The antibody Fv covered a mixed surface on a bacterial parvulin-like PPIase: exposed hydrophobic side chains on loops and strands, bordered by charged residues and backbone groups available for hydrogen bonding.

Target sequence: MPQAEARHILVEDETLCAELKSKIQNGEDFSEVAKTHSICPSSQQGGDLGKFGPGQMVQEFDSVVFSTDLNEVQGPIKTQFGYHLIEVTSRTD

Starting antibody: VH: QVQLVQSGAEVKKPGASVKVSCKASGYDIDGFLYHWVRQAPGQGLEWMGRILAFRGVTKYAPRLQDRVTMTRDTSTSTVYMELSSLRSEDTAVYYCARQGISFQSVEMYWGQGTTVTVSS VL: DVVMTQSPLSLPVTLGQPASISCKSSQSIDSEDIRSSLNWFQQRPGQSPRRLIYEFSKRDSGVPDRFSGSGSGTDFTLKISRVEAEDVGVYYCMQDSQNQVTFGQGTRLEIK

This is the structural model for those sequences.
Amino acid sequence: MPQAEARHILVEDETLCAELKSKIQNGEDFSEVAKTHSICPSSQQGGDLGKFGPGQMVQEFDSVVFSTDLNEVQGPIKTQFGYHLIEVTSRTD
Amino acid sequence: QVQLVQSGAEVKKPGASVKVSCKASGYDIDGFLYHWVRQAPGQGLEWMGRILAFRGVTKYAPRLQDRVTMTRDTSTSTVYMELSSLRSEDTAVYYCARQGISFQSVEMYWGQGTTVTVSS
Amino acid sequence: DVVMTQSPLSLPVTLGQPASISCKSSQSIDSEDIRSSLNWFQQRPGQSPRRLIYEFSKRDSGVPDRFSGSGSGTDFTLKISRVEAEDVGVYYCMQDSQNQVTFGQGTRLEIK
């Protein structure tokens, strides 16, 4: 029943991931940073992951998406694919 | 049906190179990660490497990294594995396998395998 | 490197009986340092491998519910609650991380 919307950036390097987080926190547009740096195909849509429910994400994402504040960039988060930045843009109960 | 169709069997001499293709029919390769896995006669599975097709990002098994190259051609929906400096121990069936990196795609498909025989 | 060790290597089973296959990693694969996914594959005679289990315990699409995966840290298990004739083949565990992927050596399941 709960639904969330989020966007993300995936990079291979933890140091780069942290640098990108800092850039976004200092005012750079998340969507443009995703288009430039993310190696995930969602980069073409500014990192947009669309709408999803619990259990539809890898476990590392699921815990972040359903437990953190909206519109705050979280990460670096390591998965088997690399390092992620995640921002939850909406969530229902 | 969606399939991964690999190129045909090859016979090579030691020291040559082989390039195996894996064509994804029915859809775009950009949303997927492709593994290459080989199996020598009577042996288990050995991972060779992977390519994230969207930007061509690769990771290779350390034992093979000096001899293996993985590439893709998005216009033909094809990934490639090239192994150079072939030895008799490289005789194997070579598989490509597709894995989704989308959080909504969990299915994994395997190609039919390509037999490469290295003999003098 | 993370080494995956399976036991047993050969597993004769009576039709209808349970089967259990162990896979051990040389170091923890669900830690912050490695962060891996643990998978199980089936290779029937003459066929390409087929994924059964991903992310430790999730069944792949179309996989019967008699297959289940469990474990954490370094110790992992694939269970078949009731072995059927079509289950004959070789089973592999695999860890999949950003920097490497490694297979166990395989377990041959046969009907006795």
């Amino acid at each position: 029943m709960p639904q969330a919307e989020a966007r993300h950036i995936l990079v291979e390097d933890e140091t780069l991931c942290a640098e990108l987080k800092s850039k976004i926190q200092n005012g750079e547009d998340f969507s443009e940073v995703a288009k430039t740096h993310s190696i995930c195909p969602s980069s073409q849509q500014g990192g947009d992951l669309g709408k999803f429910g619990p259990g539809q994400m890898v476990q590392e994402f699921d815990s972040v998406v359903f437990s953190t504040d909206l519109n705050e960039v979280q990460g670096p988060i390591k998965t088997q694919f690399g390092y992620h930045l995640i921002e939850v843009t909406s969530r229902t109960d | 049906q969606v399939q991964l169709v690999q190129s045909g069997a090859e016979v090579k001499k030691p020291g040559a190179s082989v390039k195996v293709s894996c064509k994804a029919s029915g859809y775009d390769i950009d949303g997927f990660l492709y593994h290459w896995v080989r199996q020598a006669p009577g042996q288990g599975l050995e991972w060779m490497g992977r390519i994230l097709a969207f930007r061509g990002v690769t990771k290779y098994a350390p034992r093979l990294q000096d001899r293996v190259t993985m590439t893709r051609d998005t216009s033909t929906s094809t990934v490639y594995m090239e192994l150079s400096s072939l030895r008799s121990e490289d005789t194997a069936v070579y598989y490509c396998a597709r894995q989704g990196i989308s959080f909504q795609s969990v299915e994994m498909y395997w190609g039919q395998g390509t037999t490469v025989t290295v003999s003098s | 490197d993370v080494v995956m060790t399976q036991s047993p290597l050969s597993l004769p089973v009576t039709l209808g009986q349970p089967a259990s296959i162990s896979c051990k990693s040389s170091q923890s694969i669900d830690s912050e340092d490695i962060r891996s996914s643990l998978n199980w594959f089936q290779q029937r005679p003459g066929q390409s491998p087929r994924r059964l289990i991903y992310e430790f315990s999730k069944r792949d699409s179309g996989v019967p519910d008699r297959f289940s995966g469990s474990g954490s840290g370094t110790d992992f298990t694939l269970k078949i609650s009731r072995v059927e004739a079509e289950d004959v083949g070789v089973y592999y565990c695999m860890q999949d991380s950003q920097n490497q992927v490694t297979f166990g050596q395989g377990t041959r399941l046969e009907i006795k």

All structures and binding effects described here were computed, and none was measured. Numbering runs sequentially along each chain; antibody residues carry VH or VL, and residues without a prefix belong to the target.

In the starting model, CDR-H2 gathered around I39, CDR-H3 reached L49, M57 and F81, and VL held the loop from K78 to G82. Each mutant was made from and compared with the parent sequence, the best design so far. Only improvements were carried forward.

VL E55W with VL D96M was predicted to be very damaging. The original acidic residues had only grazed V58 and Q80, respectively, yet with large hydrophobic replacements the antibody could not be placed reliably. Such faint contacts did not explain the loss, and neither mutation could be blamed alone.

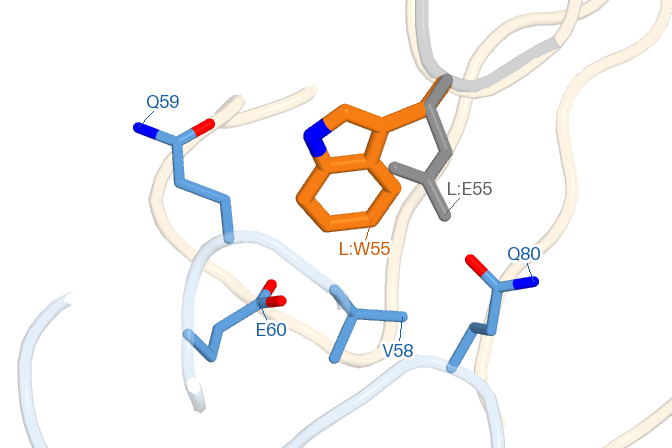
VL E55W is overlaid on the parent pose, with the old side chain gray, the new one orange and target V58, Q59, E60 and Q80 blue. In every panel, a dashed line is a polar contact in that particular model; the description keeps to bonds found in a majority of the models.

VH F54Y was predicted to be harmless, but no better. In CDR-H2, tyrosine kept phenylalanine's packing against I39, C40, P41 and Q44 and added hydrogen bonds to S43 and Q44. These may only have repaid the cost of taking a hydroxyl out of water.

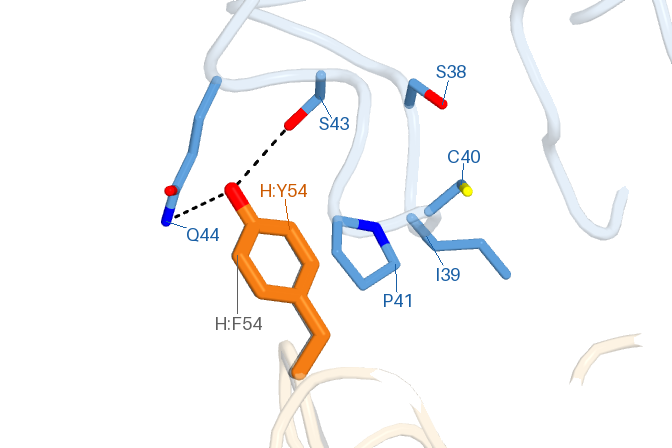
VH F54Y is shown with target I39, C40, P41, S43 and Q44.

VH R55K left the modelled interface about as good as before. Arginine had hydrogen-bonded to S43 and the backbone of K35 and S38. Lysine retained only the S38 bond and the packing against I39, suggesting that a flexible, positive side chain mattered more than the full set of bonds.

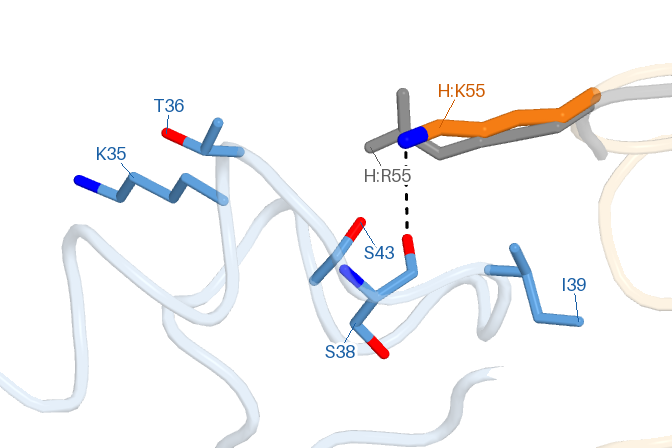
VH R55K is shown with target K35, S38, I39 and S43.

Combining VH R55F and VL D96L made the antibody far less likely to bind, by the model, and no dependable pose emerged. Phenylalanine could not supply arginine's side-chain hydrogen bonds, while leucine removed a charge near Q80. Either change could have been responsible.

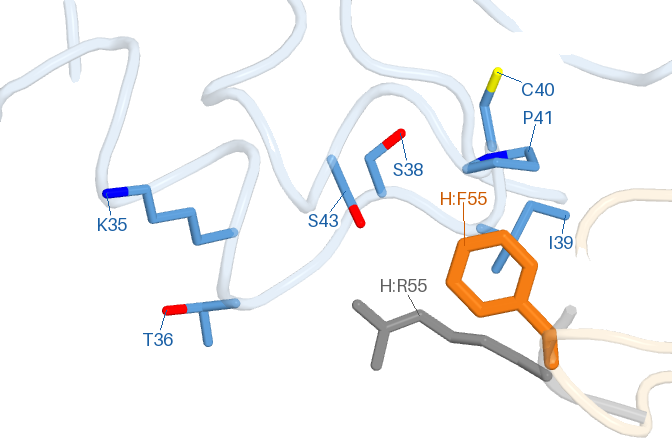
VH R55F is overlaid on the parent pose near target K35, S38, I39 and S43.

With VH F54I, the modelled interface deteriorated sharply. The ring had rested against I39, C40, P41 and Q44, whereas the mutant had no convincing placement. Since tyrosine had been tolerated, this patch probably needed a flat aromatic face that a shorter, branched side chain could not provide.

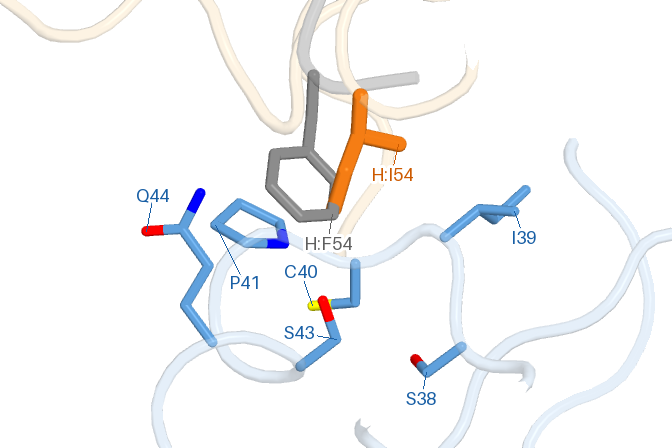
VH F54I is shown with target I39, C40, P41 and Q44.

The pairing of VH F54Y with VL R35M was predicted to be very harmful, leaving the complex uncertain. In CDR-L1, arginine had formed a salt bridge with E60 and lain against K78 and T79. Methionine offered a flexible chain without the charge. Because VH F54Y alone had been harmless, loss of that salt bridge was the likelier cause.

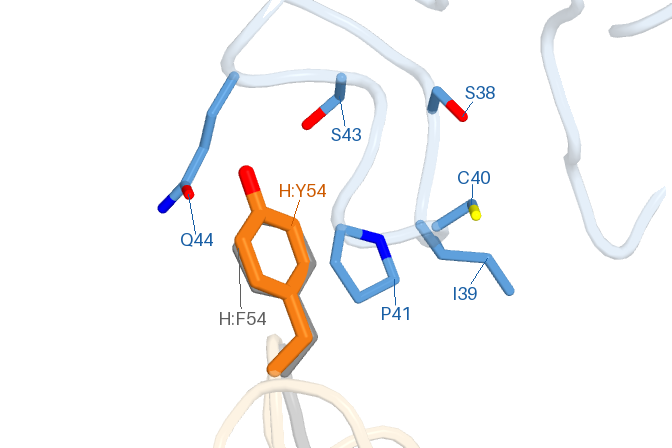
VH F54Y is overlaid on the parent pose near target I39, P41, S43 and Q44.

VH T58V was predicted to be tolerated, without benefit. This CDR-H2 threonine had merely brushed E12, and valine made no lasting contact, so the hydroxyl seemed dispensable.

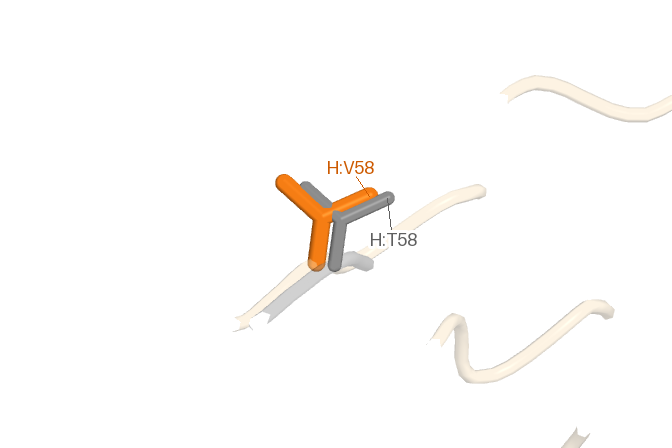
VH T58V is shown with no target residue close enough to draw.

VH S102L greatly improved the modelled interface and entered the parent sequence. This CDR-H3 serine had made no persistent contact. Leucine nestled against H8, L49, M57 and F61, and its backbone hydrogen-bonded to that of V58. It probably filled a largely hydrophobic pocket and steadied the loop. Elsewhere, VH R50 and VH R55 gained hydrogen bonds to the backbone of Q80 and T36, respectively, and VH F54 reached S43.

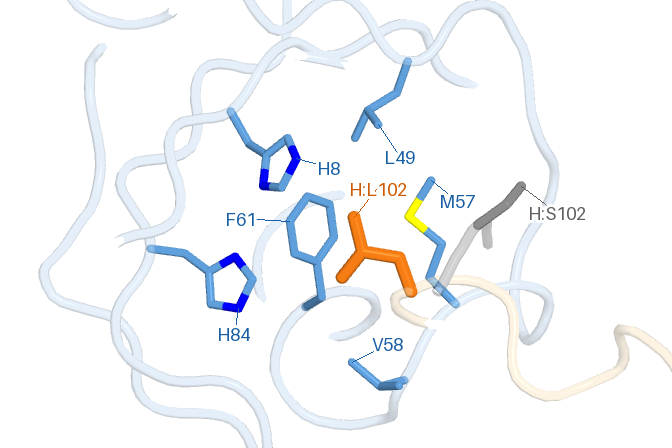
VH S102L is shown with target H8, L49, M57, V58 and F61, with the old binder overlaid on the new pose.

VH L102N together with VL S37T was predicted to be severely damaging. Asparagine lost all of leucine's steady contacts, and VH R55 lost its T36 bond, although VH I101 gained packing against P41. VL position 37 skimmed Q80 both before and after. The likeliest explanation was that asparagine, despite its similar size, was too polar for the pocket, though the mutations were not tested separately.

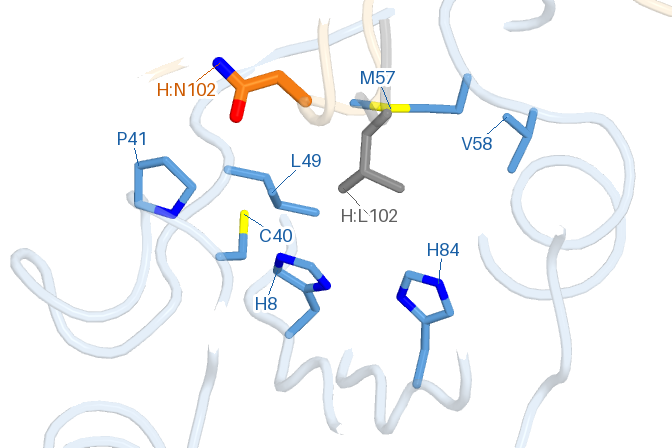
VH L102N is shown with target H8, L49, M57 and V58.

The VH R55W mutant was much less likely to bind, by the model. Arginine had bonded to S43 and the backbone of K35 and T36; with tryptophan, no trustworthy pose was found. A rigid ring seemed a poor substitute for a flexible, charged donor, consistent with the earlier lysine and phenylalanine mutants.

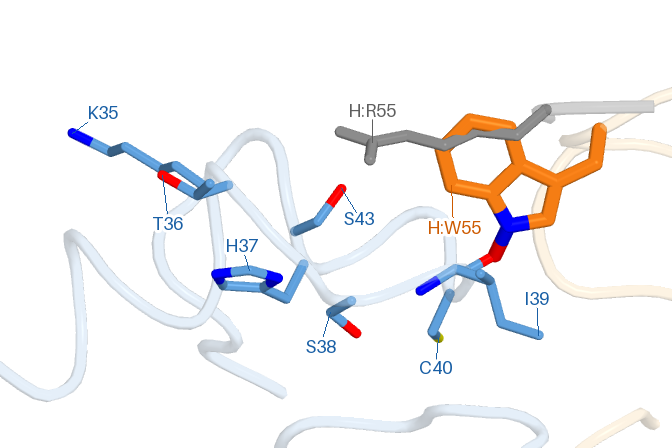
VH R55W is shown with target K35, T36, S38 and S43.

With VH R50S and VL Q98T, the modelled interface deteriorated badly. Serine lost arginine's bond to the Q80 backbone. In CDR-L3, glutamine had bonded to the backbone of E12 and Q80 and leaned on F81 and G82; threonine instead bonded to the T79 backbone and touched Q80. New packing between VH I101 and P41 did not compensate. Both replacements may have been too short, but their effects could not be separated.

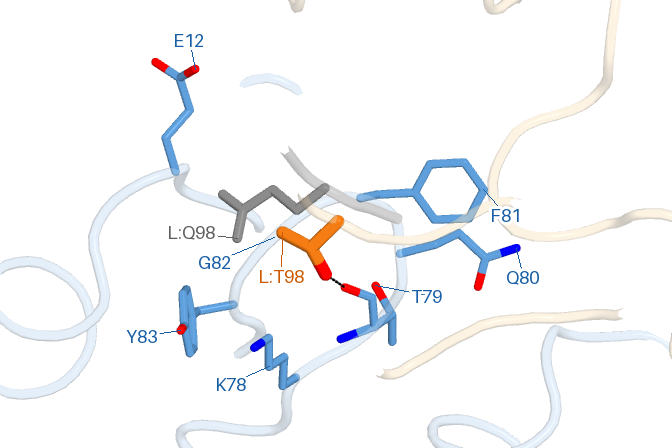
VL Q98T is shown with target E12, T79, Q80, F81 and G82.

VH F54Y, now on the parent sequence containing VH L102, was predicted to be neutral. The ring kept its packing and added a hydrogen bond to S43. VH I101 gained contact with P41 while VH R50 lost its Q80 bond, so gains and losses may have cancelled.

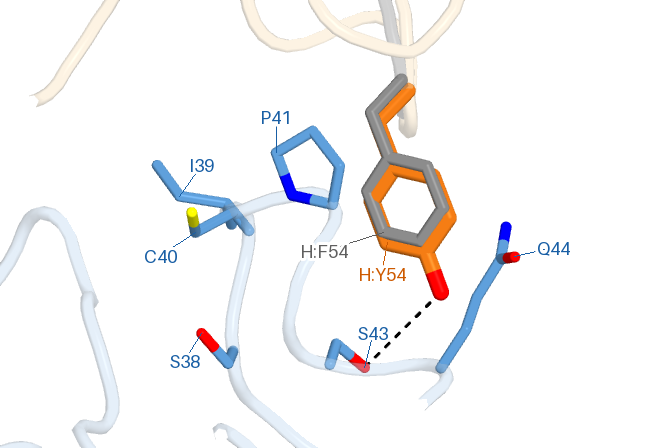
VH F54Y is shown with target I39, C40, P41, S43 and Q44.

VH D30L left the antibody about as likely to bind, by the model. Both side chains at this CDR-H1 position scarcely reached P41, probably leaving leucine little to bury. VH R55 meanwhile traded its T36 bond for packing against I39.

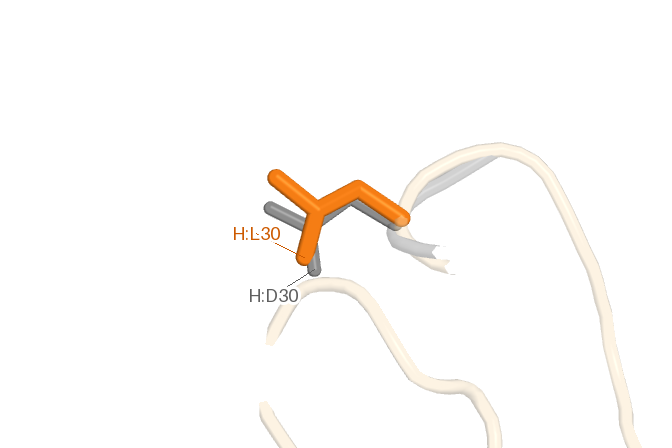
VH D30L is shown with no target residue close enough to draw.

VH L52F was predicted to be tolerated, with no net gain. The larger CDR-H2 side chain kept leucine's contact with I39 and extended to F81, but VH R50 lost its bond to the Q80 backbone, perhaps offsetting the extra packing.

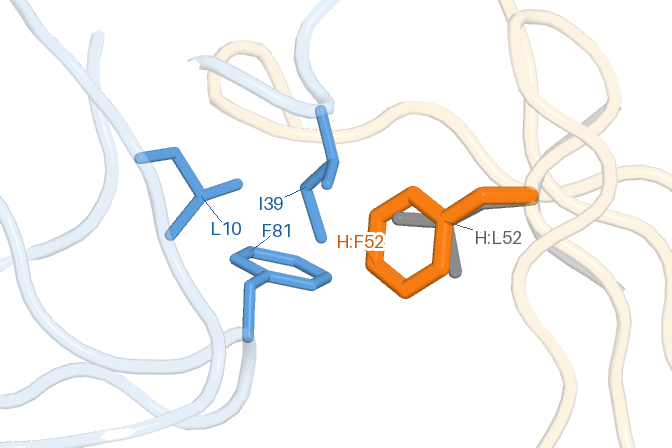
VH L52F is shown with target L10, I39 and F81.

VH F54Y combined with VH F103R was predicted to be advantageous, and both joined the parent sequence. In CDR-H3, phenylalanine had rested against F52, Q56 and M57. Arginine gave up F52 but hydrogen-bonded to Q56 and still lay against M57, a plausible fit for a long chain with a polar tip. Tyrosine gained the S43 bond and lost contact with I39, while VH I101 picked up P41. Since VH F54Y alone had changed little, the benefit probably came from arginine or from the pairing; VH F103R was never tested alone.

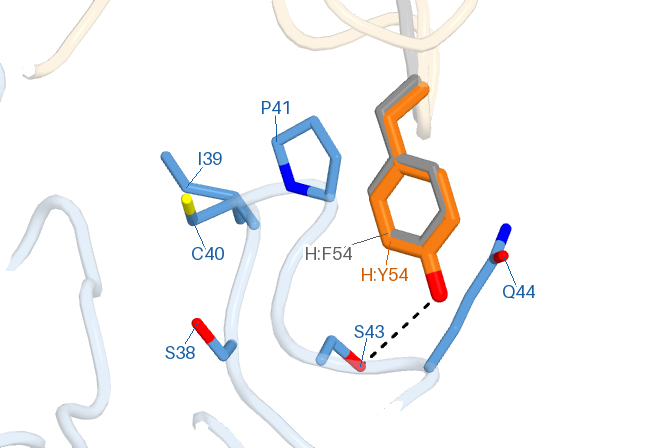
VH F54Y is shown with target I39, C40, P41, S43 and Q44.

VL S97A was predicted to be harmless and was not retained. Serine and alanine alike sat at the fringe of Q80. Added contacts elsewhere, from VH Y54 to I39 and from VL R35 and VL Q98 to Q80, brought no overall computed gain.

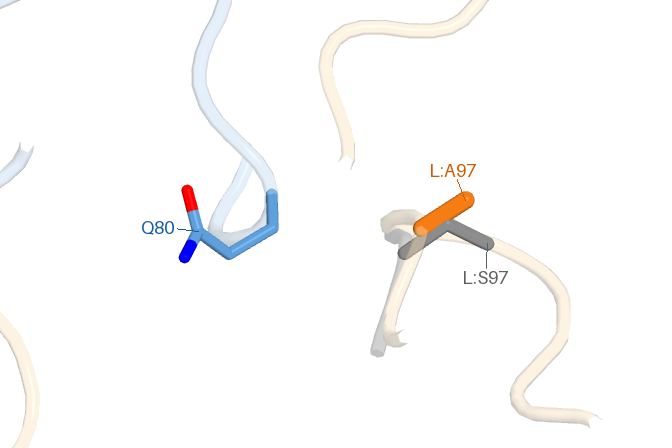
VL S97A is shown with target Q80.

The best design carried VH F54Y, VH S102L and VH F103R. It had a confidently predicted interface and was far more likely to bind than the starting antibody, by the model.

Final sequence: VH: QVQLVQSGAEVKKPGASVKVSCKASGYDIDGFLYHWVRQAPGQGLEWMGRILAYRGVTKYAPRLQDRVTMTRDTSTSTVYMELSSLRSEDTAVYYCARQGILRQSVEMYWGQGTTVTVSS VL: DVVMTQSPLSLPVTLGQPASISCKSSQSIDSEDIRSSLNWFQQRPGQSPRRLIYEFSKRDSGVPDRFSGSGSGTDFTLKISRVEAEDVGVYYCMQDSQNQVTFGQGTRLEIK

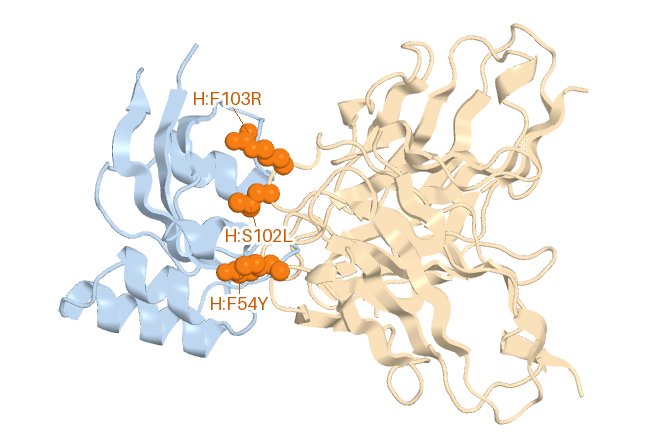
The final complex is shown with the target pale blue, the antibody pale orange and the mutated side chains as orange spheres.

Above all, the predictions favored a hydrophobic side chain, leucine, at VH 102, against H8, L49, M57 and F61. Beside it, they favored arginine at VH 103, reaching Q56, at least alongside VH Y54. Around I39 and S43, they preferred an aromatic ring at VH 54 and a flexible, positive hydrogen-bond donor at VH 55. Paired mutations gave less direct support for keeping VL R35 opposite E60, and the long polar side chains of VH R50 and VL Q98 by the Q80 loop.

The models argued against a small polar residue at VH 102, isoleucine at VH 54 and bulky aromatics at VH 55. Adding hydrophobic character at the rim brought no predicted benefit, and both mutants that replaced VL D96 fared much worse, though each carried another mutation. Extra hydrophobic bulk was favored where the target offered a pocket to receive it.